Fitting a nanobody to an acidic patch on a Dokdonella DUF2384 protein

This site on a DUF2384 domain-containing protein from Dokdonella mixes aspartates and glutamates with prolines and other nonpolar residues, across helices and loops. A binder has to cover the greasy parts without burying carboxylates that have lost their water and found no partner.

Target sequence: MSSVPHIAEVLALPDIHTDGDLVEAIAEGLPSATVRRLEGYGFAAAEIFSVVGPERTLRRRIGEKSPLTSREADGLVRMARIAALADDVFGDREKALRWLRKPKQHLLPGHRDTRPIDLVATEHGARLVENRLRQIQYGVFA

Starting nanobody: QVQLQESGGGLVQAGGSLRLSCAASGNISSLGRMGWYRQAPGKEREFVAAIFRSGRVNYADSVKGRFTISRDNAKNTVYLQMNSLKPEDTAVYYCASFGYDYWGQGTQVTVSS

Here is the predicted structure of the unmutated complex.
């Protein structure tokens, strides 16, 4: 189900209401300064750079006021989506960040020690993180 | 590197209409979503309306049904048609490149009761 209002809140994008809005905004290019919203959420610089793009590139875009590329914007939105969901699940920003940074068994199939935050660098990895958060939220084990 | 210039503000009686314009100039190849924020004295700036390059639009709940945003990409101009104006619409209206850090200087809209 759509998490767009919560993503827009994390990223301070009040003009974004629907999935369609978000898709078009990404394609048009999100402002590079939006990256600062992830710092404001509490992500470390290294975590942001591993998902969104290299530090030198992002700093240059911010200084030039040039937009993020589609790939960079996808990473940004993915981090915001995971942050918004983790906030919802845990009700506490510090708990959400601690959960994202604490290694988990079997989060990545066949692996015993994977931090959720390290999986967010790819869409497939982020989907695994999102699925685990939803399982915690709803307790769905059939 | 982008300049946004608003025009069309003024004084109008409640129930009246105004049309705001926002002309963009400079290095405009980076413009996408554009639109309007407003700020009343002593209040925080609030979102009013946005229009995507594709023509998709969004409105704040407080203006939905009364305001219409449109754009002319050939002229690099965004318009805000404001109908059924209320005293609470009184504010400085700012044109913005949404999500980008480009803002106009603002145009005053005053709605008398």
């Amino acid at each position: 189900m759509s998490s767009v209002p919560h993503i827009a809140e994390v990223l301070a994008l009040p003009d974004i209401h629907t999935d369609g809005d978000l898709v078009e905004a990404i394609a048009e290019g999100l402002p590079s300064a939006t990256v600062r919203r992830l710092e404001g959420y509490g992500f470390a610089a290294a975590e942001i750079f591993s998902v969104v793009g290299p530090e030198r590139t992002l700093r240059r875009r911010i200084g030039e006021k040039s937009p993020l590329t589609s790939r960079e914007a996808d990473g940004l939105v993915r981090m915001a989506r995971i942050a918004a969901l983790a906030d919802d699940v845990f009700g506490d920003r510090e708990k959400a960040l601690r959960w994202l940074r604490k290694p988990k068994q079997h989060l990545l199939p066949g692996h015993r020690d994977t931090r959720p935050i390290d999986l967010v660098a790819t869409e497939h990895g982020a989907r695994l993180v999102e699925n685990r958060l939803r399982q915690i939220q709803y307790g769905v084990f059939a | 590197q982008v300049q946004l210039q608003e025009s069309g503000g003024g004084l109008v009686q409640a129930g009246g209409s105004l049309r705001l314009s926002c002309a963009a100039s400079g290095n405009i190849s980076s413009l996408g979503r554009m639109g309007w924020y407003r700020q009343a004295p002593g209040k925080e700036r609030e979102f009013v309306a946005a229009i995507f390059r594709s023509g998709r639009v969004n409105y704040a709940d407080s203006v939905k049904g009364r305001f219409t945003i449109s754009r002319d990409n050939a002229k690099n101009t965004v318009y805000l048609q404001m109908n059924s104006l209320k005293p609470e619409d009184t504010a400085v209206y700012y044109c913005a490149s949404f999500g980008y850090d480009y803002w106009g200087q603002g145009t005053q809209v005053t709605v008398s009761s």

All structures and binding outcomes here came from prediction, and none was measured. Numbering runs sequentially along each chain, with no antibody scheme, and every swap is in the binder.

In the starting model, the binder's CDR1 Arg33 paired with target Asp15, while CDR2 faced the helix carrying target Asp21, Glu24 and Glu28. Framework Tyr37 and Phe47 rested against target Pro14, and CDR3 reached target Asp15, Lys65 and Pro67.

1. With Ser30Glu+Gly32Gln introduced into CDR1, binding was predicted to weaken sharply, and no reliable complex emerged. Ser30 had made no steady contact, and Gly32 had only grazed target Glu28. Extra negative charge near an acidic site, or crowding where glycine had been, could explain the drop.

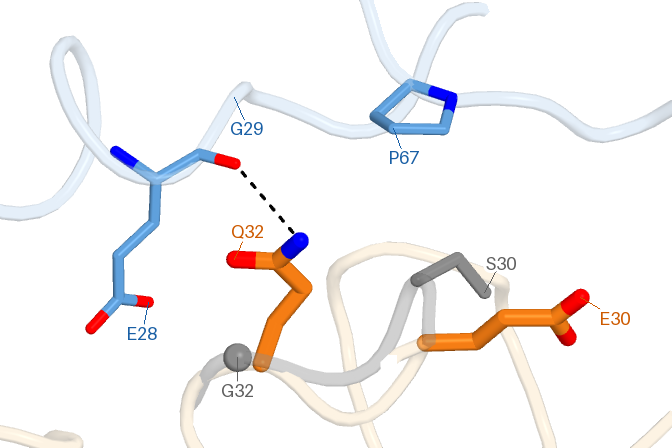
Ser30Glu+Gly32Gln near target Glu28, Gly29 and Pro67, with old side chains gray, new ones orange and target residues blue. Only one of the repeated predictions is pictured each time, with dashes for its possible hydrogen bonds; the text counts only contacts that most of the models share.

2. The Arg33Leu+Tyr100Ile variant's predicted affinity was far lower than that of the starting design, with no dependable placement. Arg33 had formed a salt bridge to target Asp15 and a backbone hydrogen bond to Glu28, and CDR3 Tyr100 had lain against target Pro67. Leucine cannot pair with a carboxylate, and isoleucine lacks the flat ring that suits proline.

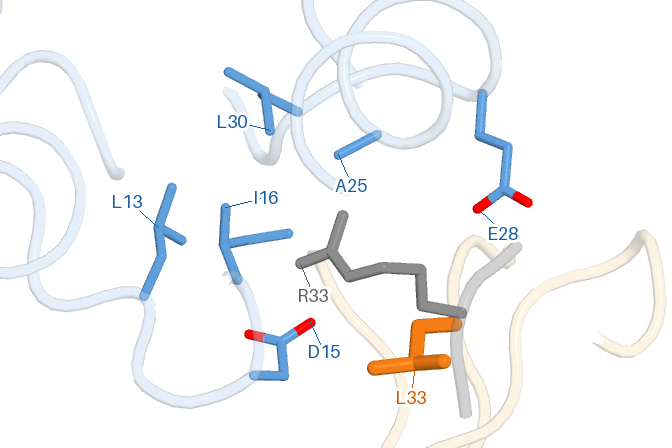
Arg33Leu laid onto the earlier design's pose, near target Asp15, Ile16 and Glu28.

3. For Phe52Asn+Arg53Lys in CDR2, the computed result was much weaker binding and no settled pose. Phe52 had covered target Ile16, Asp21, Glu24 and Ala25, while Arg53 had a backbone hydrogen bond to target Glu28. Lysine kept the charge, so the lost ring seemed the likelier cause.

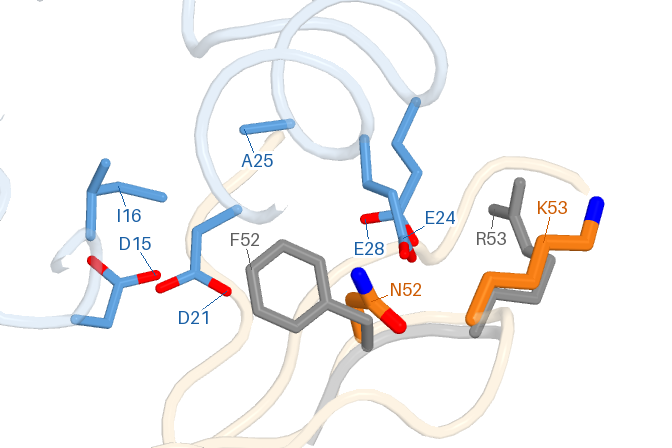
Phe52Asn+Arg53Lys laid onto the earlier design's pose, near target Ile16, Asp21, Glu24 and Glu28.

4. When the binder took on Arg33Met+Arg53Asn, its predicted engagement was badly impaired, and its position became uncertain. Two positive charges had gone from beside target Asp15 and Glu28. Methionine has much of arginine's reach but cannot make a salt bridge.

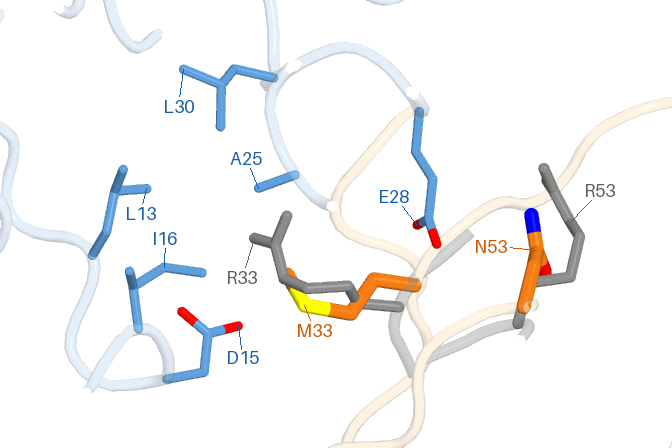
Arg33Met+Arg53Asn near target Asp15, Ile16 and Glu28.

5. Introducing Phe52Val+Arg53Glu was predicted to weaken binding greatly, leaving no trustworthy complex. Valine was probably too short to span target Ile16 and the helix as Phe52 had, and the new glutamate risked repelling target Glu28.

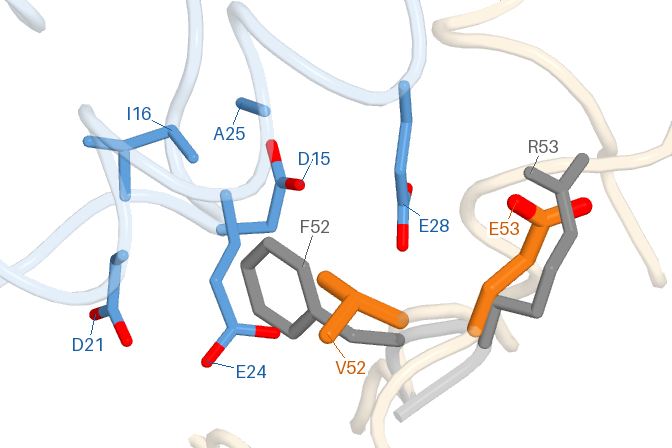
Phe52Val+Arg53Glu laid onto the earlier design's pose, near target Ile16, Glu24 and Glu28.

6. The Arg33Leu+Tyr100Met variant's modelled affinity fell far below the starting design's, without a clear docking position. Offering target Pro67 a flexible methionine instead of isoleucine did not rescue Leu33. That pointed toward the missing salt bridge to target Asp15, although both variants also lacked the tyrosine.

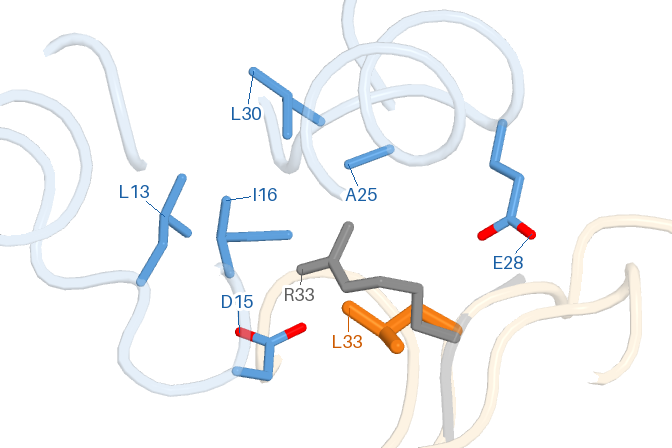
Arg33Leu laid onto the earlier design's pose, beside target Leu13, Asp15 and Glu28.

7. Gly32Asp+Arg33Met gave much weaker computed binding and no reliable pose. It put a carboxylate where glycine had skimmed target Glu28 and removed the partner of target Asp15. Both swaps plausibly made CDR1 a poorer match for this negative surface.

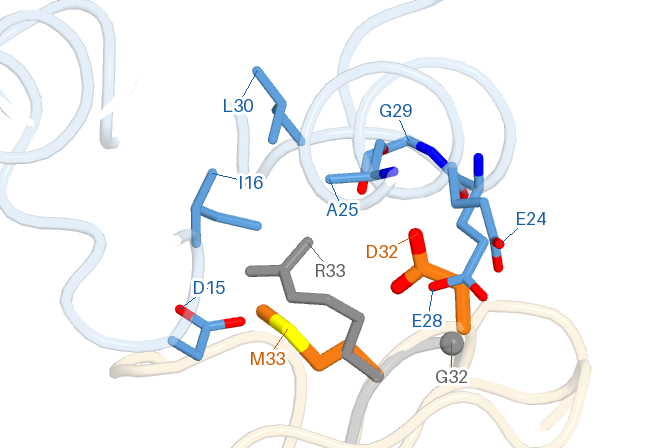
Gly32Asp+Arg33Met laid onto the earlier design's pose, near target Asp15, Glu24 and Glu28.

8. With Arg33Ser+Phe98Ser, predicted engagement was severely impaired, and the binder found no convincing position. Arg33 and CDR3 Phe98 had both leaned on target Asp15. Two short serines would likely leave it uncovered and without a countercharge.

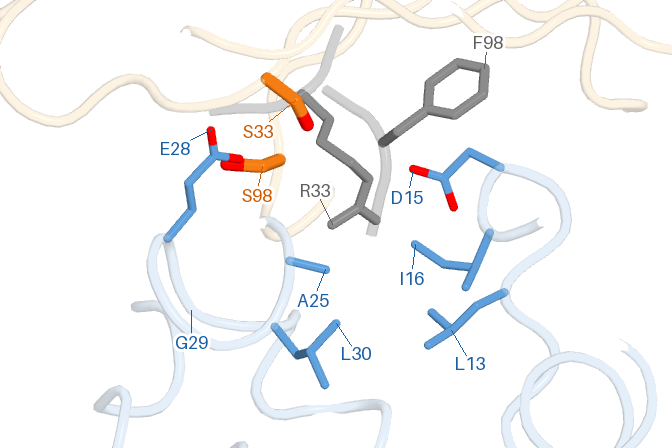
Arg33Ser+Phe98Ser near target Leu13, Asp15 and Glu28.

9. With Gly99Ala+Asp101Thr in CDR3, binding was predicted to improve, making this the best design so far. Gly99 had only brushed target Pro31, whereas alanine also lightly reached Gly29, Leu30 and Pro67. Thr101 settled against target Pro31, where the aspartate had merely grazed Lys65.

Binder Arg33 gained a salt bridge to target Glu28 but lay less closely against Asp15. Phe52 lost its contact with target Ala25, and Arg53 its hydrogen bond to Glu28. Better nonpolar cover around the prolines may have outweighed those losses.

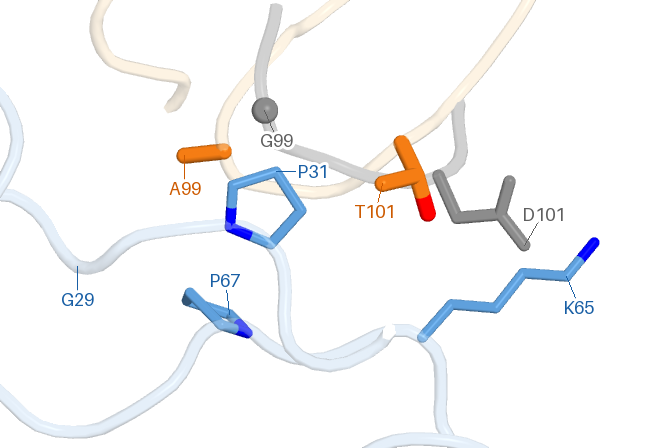
Gly99Ala+Asp101Thr near target Gly29, Pro31, Lys65 and Pro67, with the old binder laid onto the new pose.

10. The Asn58Lys+Tyr100Leu variant's predicted affinity was far lower than that of the best design so far. CDR2 Asn58 had hydrogen-bonded to the backbone of target Asp15 and to Asp21. Lysine bonded to His17 and formed a salt bridge with Asp21, but gave up the backbone link. Leu100 lost hold of target Pro67, and Arg56 slipped off target Gly20. The new charge pair apparently could not repay those losses.

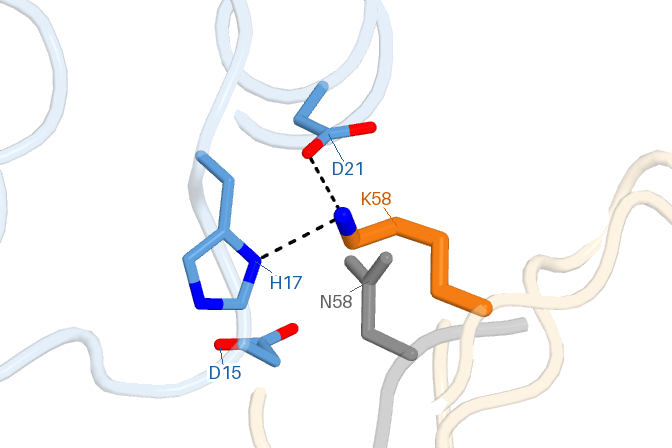
Asn58Lys beside target Asp15, His17 and Asp21.

11. For Leu31Ile+Arg56Lys, computed binding was essentially unaltered, and the swaps were not kept. Neither residue at binder position 31 held a steady contact. In CDR2, Lys56 retained arginine's salt bridges to target Asp21 and Glu24 but left Gly20, while Arg53 re-engaged target Glu28. Either positive side chain seemed adequate at 56.

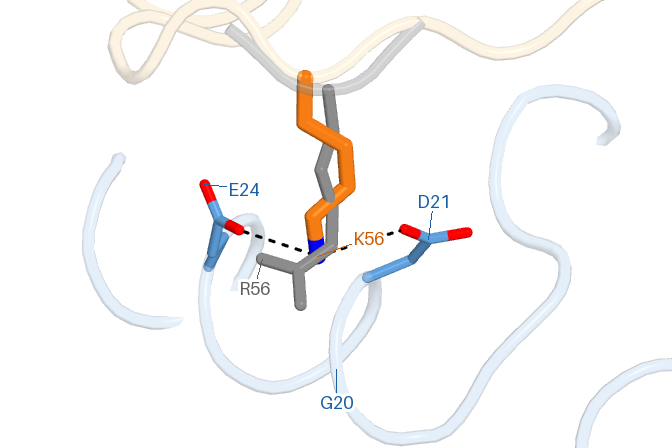
Arg56Lys beside target Gly20, Asp21 and Glu24.

12. When the binder took on Phe52Ala+Asn58Tyr, its predicted engagement was heavily impaired, with no dependable complex. Alanine removed the ring over target Ile16, Asp21 and Glu24. Tyrosine was probably too bulky to copy asparagine's hydrogen bonds to target Asp15 and Asp21, and evidently did not stand in for the lost ring.

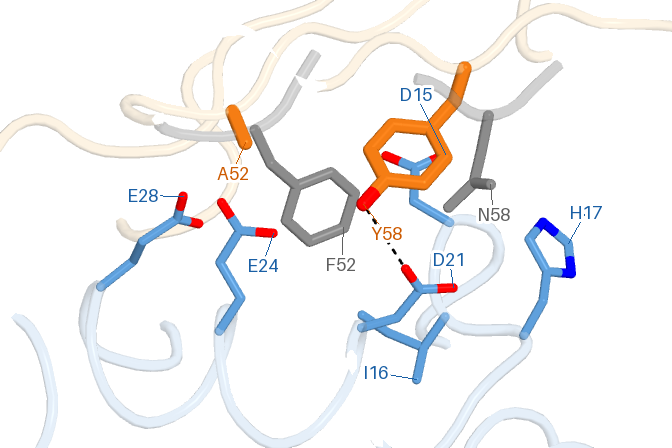
Phe52Ala+Asn58Tyr near target Asp15, Ile16, His17 and Asp21.

13. Introducing Ser54Asn+Tyr100Arg was predicted to weaken binding. CDR2 Ser54 had hydrogen-bonded to target Glu24, whereas asparagine only rested against it. Arg56 also lost its salt bridge to Glu24, though it gained a hydrogen bond to target Thr18. Arg100 still lay on target Pro67, so the poorer pairing of Glu24 looked the likelier cause, with repulsion from target Lys65 another possibility.

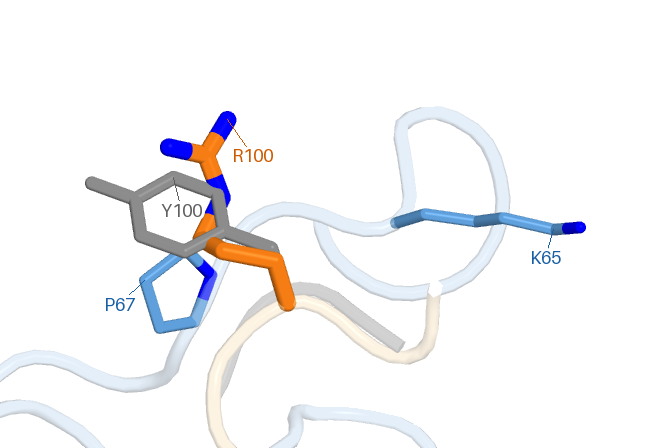
Tyr100Arg beside target Lys65 and Pro67.

14. The Phe98Arg+Thr101Asp variant's predicted affinity was higher, and it became the best design so far. Phe98 had pressed against target Asp15, while arginine only skirted Ala12, Leu13, Asp15 and Pro31. The restored Asp101 kept threonine's contact with target Pro31, and Arg33 moved off target Ala25 and back against Asp15. The contacts hardly explained the gain, though a positive charge near Asp15 may have helped.

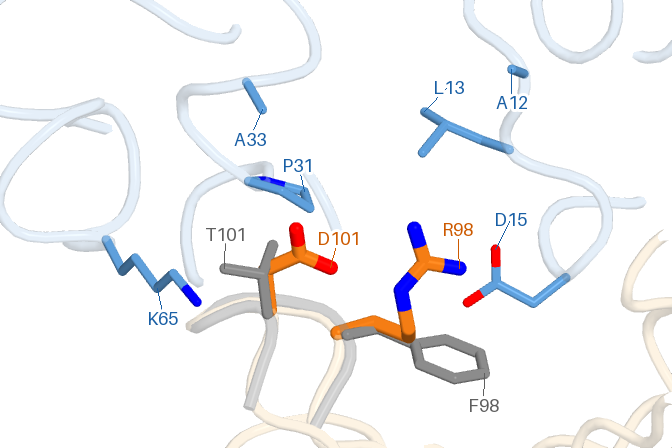
Phe98Arg+Thr101Asp near target Ala12, Leu13, Asp15, Pro31 and Lys65.

15. Arg33Lys+Arg98Lys gave far weaker computed binding, despite keeping both charges. Arg33 had lain along target Asp15, Ile16 and Glu28 and formed salt bridges with both acids. Lysine kept only the Asp15 bridge and the backbone hydrogen bond to Glu28. Lys98 just grazed target Glu28, and Asp101 came off target Pro31. Arginine's broad, flat guanidinium group seemed to matter beyond its charge.

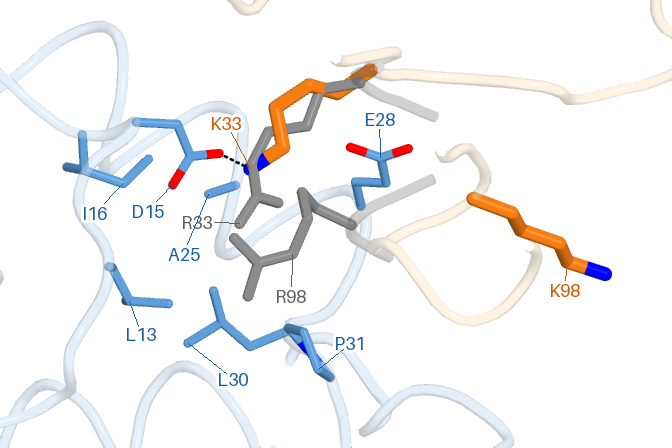
Arg33Lys+Arg98Lys near target Asp15, Ile16, Glu28 and Pro31.

16. With Arg56Lys+Ala99Val, predicted engagement was enhanced, and this became the best design so far. Lys56 again kept the salt bridges to target Asp21 and Glu24 while leaving Gly20. Ala99 had by now rested on target Glu28, and valine extended that contact to Gly29 and Pro67. Since Arg56Lys had been part of a neutral pair in variant 11, better filling by valine was the likelier source of the gain.

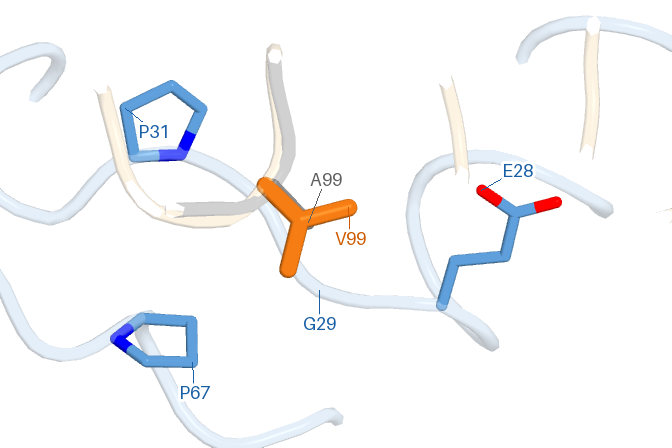
Ala99Val among target Glu28, Gly29, Pro31 and Pro67.

17. With Arg98Ile+Asp101Thr introduced, binding was predicted to stay about the same, so neither swap was carried forward. Isoleucine replaced arginine's scattered light contacts with a firmer one on target Asp15, and Thr101 stayed on target Pro31. Arg33 shifted from target Asp15 and Ile16 toward Ala25 and the Gly29 backbone. Positive charge at 98 therefore appeared dispensable, at least alongside Thr101.

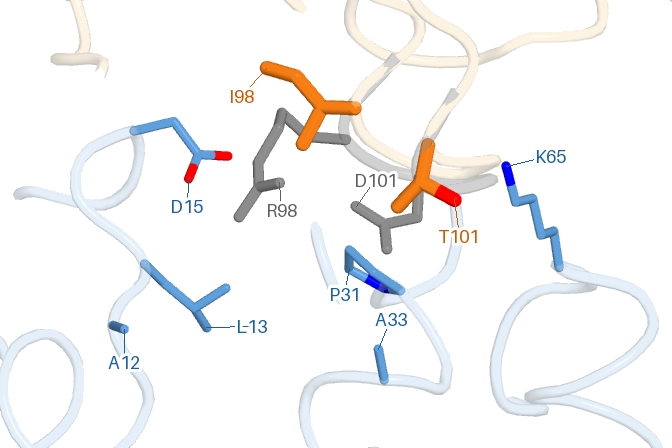
Arg98Ile+Asp101Thr near target Leu13, Asp15, Pro31 and Lys65.

18. The Phe52Leu+Val99Gly variant's modelled affinity was far lower than that of the best design so far, and no credible pose remained. Leucine offered target Ile16, Asp21 and Glu24 a nonpolar group but no ring, and glycine removed the side chain touching target Glu28, Gly29 and Pro67. The starting design had docked with Gly99, which cast more suspicion on Phe52Leu.

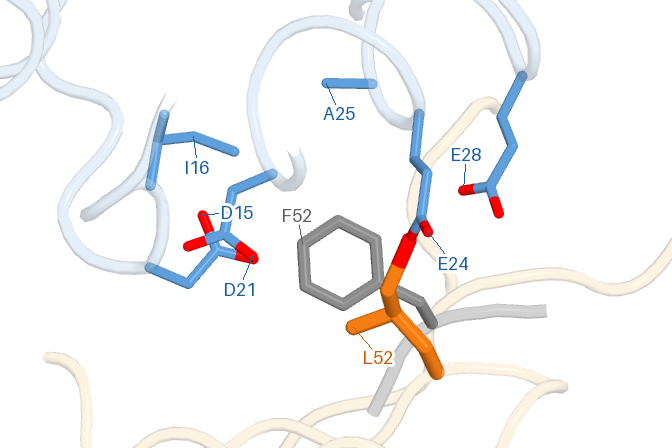
Phe52Leu laid onto the earlier design's pose, near target Ile16, Asp21 and Glu24.

The overall best was variant 16, which differed from the start by Arg56Lys+Phe98Arg+Gly99Val. It had a confidently modelled interface and was predicted to bind far better than the starting nanobody.

Final sequence: QVQLQESGGGLVQAGGSLRLSCAASGNISSLGRMGWYRQAPGKEREFVAAIFRSGKVNYADSVKGRFTISRDNAKNTVYLQMNSLKPEDTAVYYCASRVYDYWGQGTQVTVSS

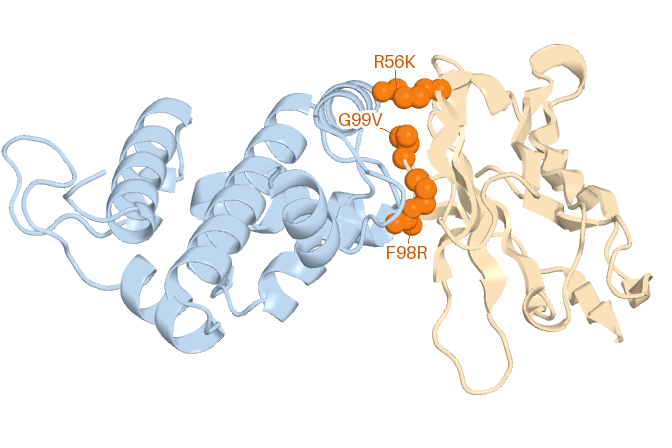
The whole final complex, with the target pale blue, the binder pale orange and side chains that differ from the start as orange spheres.

Swaps always came in pairs, so preferences at single positions remain inferences. The predictions favored arginine at binder position 33, paired with target Asp15, and phenylalanine at 52, covering target Ile16 and the helix beside it. Every variant that replaced either fared far worse. Around target Asp21 and Glu24, they favored small hydrogen-bonding residues, Ser54 and Asn58, with lysine or arginine at 56. Arg53 beside target Glu28 was never replaced without another damaging swap being possible, so its role stayed uncertain.

In CDR3, the predictions favored a compact nonpolar residue at 99, with valine the best tried, and tyrosine at 100 against target Pro67. Positions 98 and 101 were more forgiving, accepting arginine with aspartate or isoleucine with threonine. The changes to avoid, on these predictions, were adding acids to CDR1 or CDR2, losing the ring at 52, trading away the hydrogen bonds at 54 and 58, and assuming that lysine can replace arginine everywhere.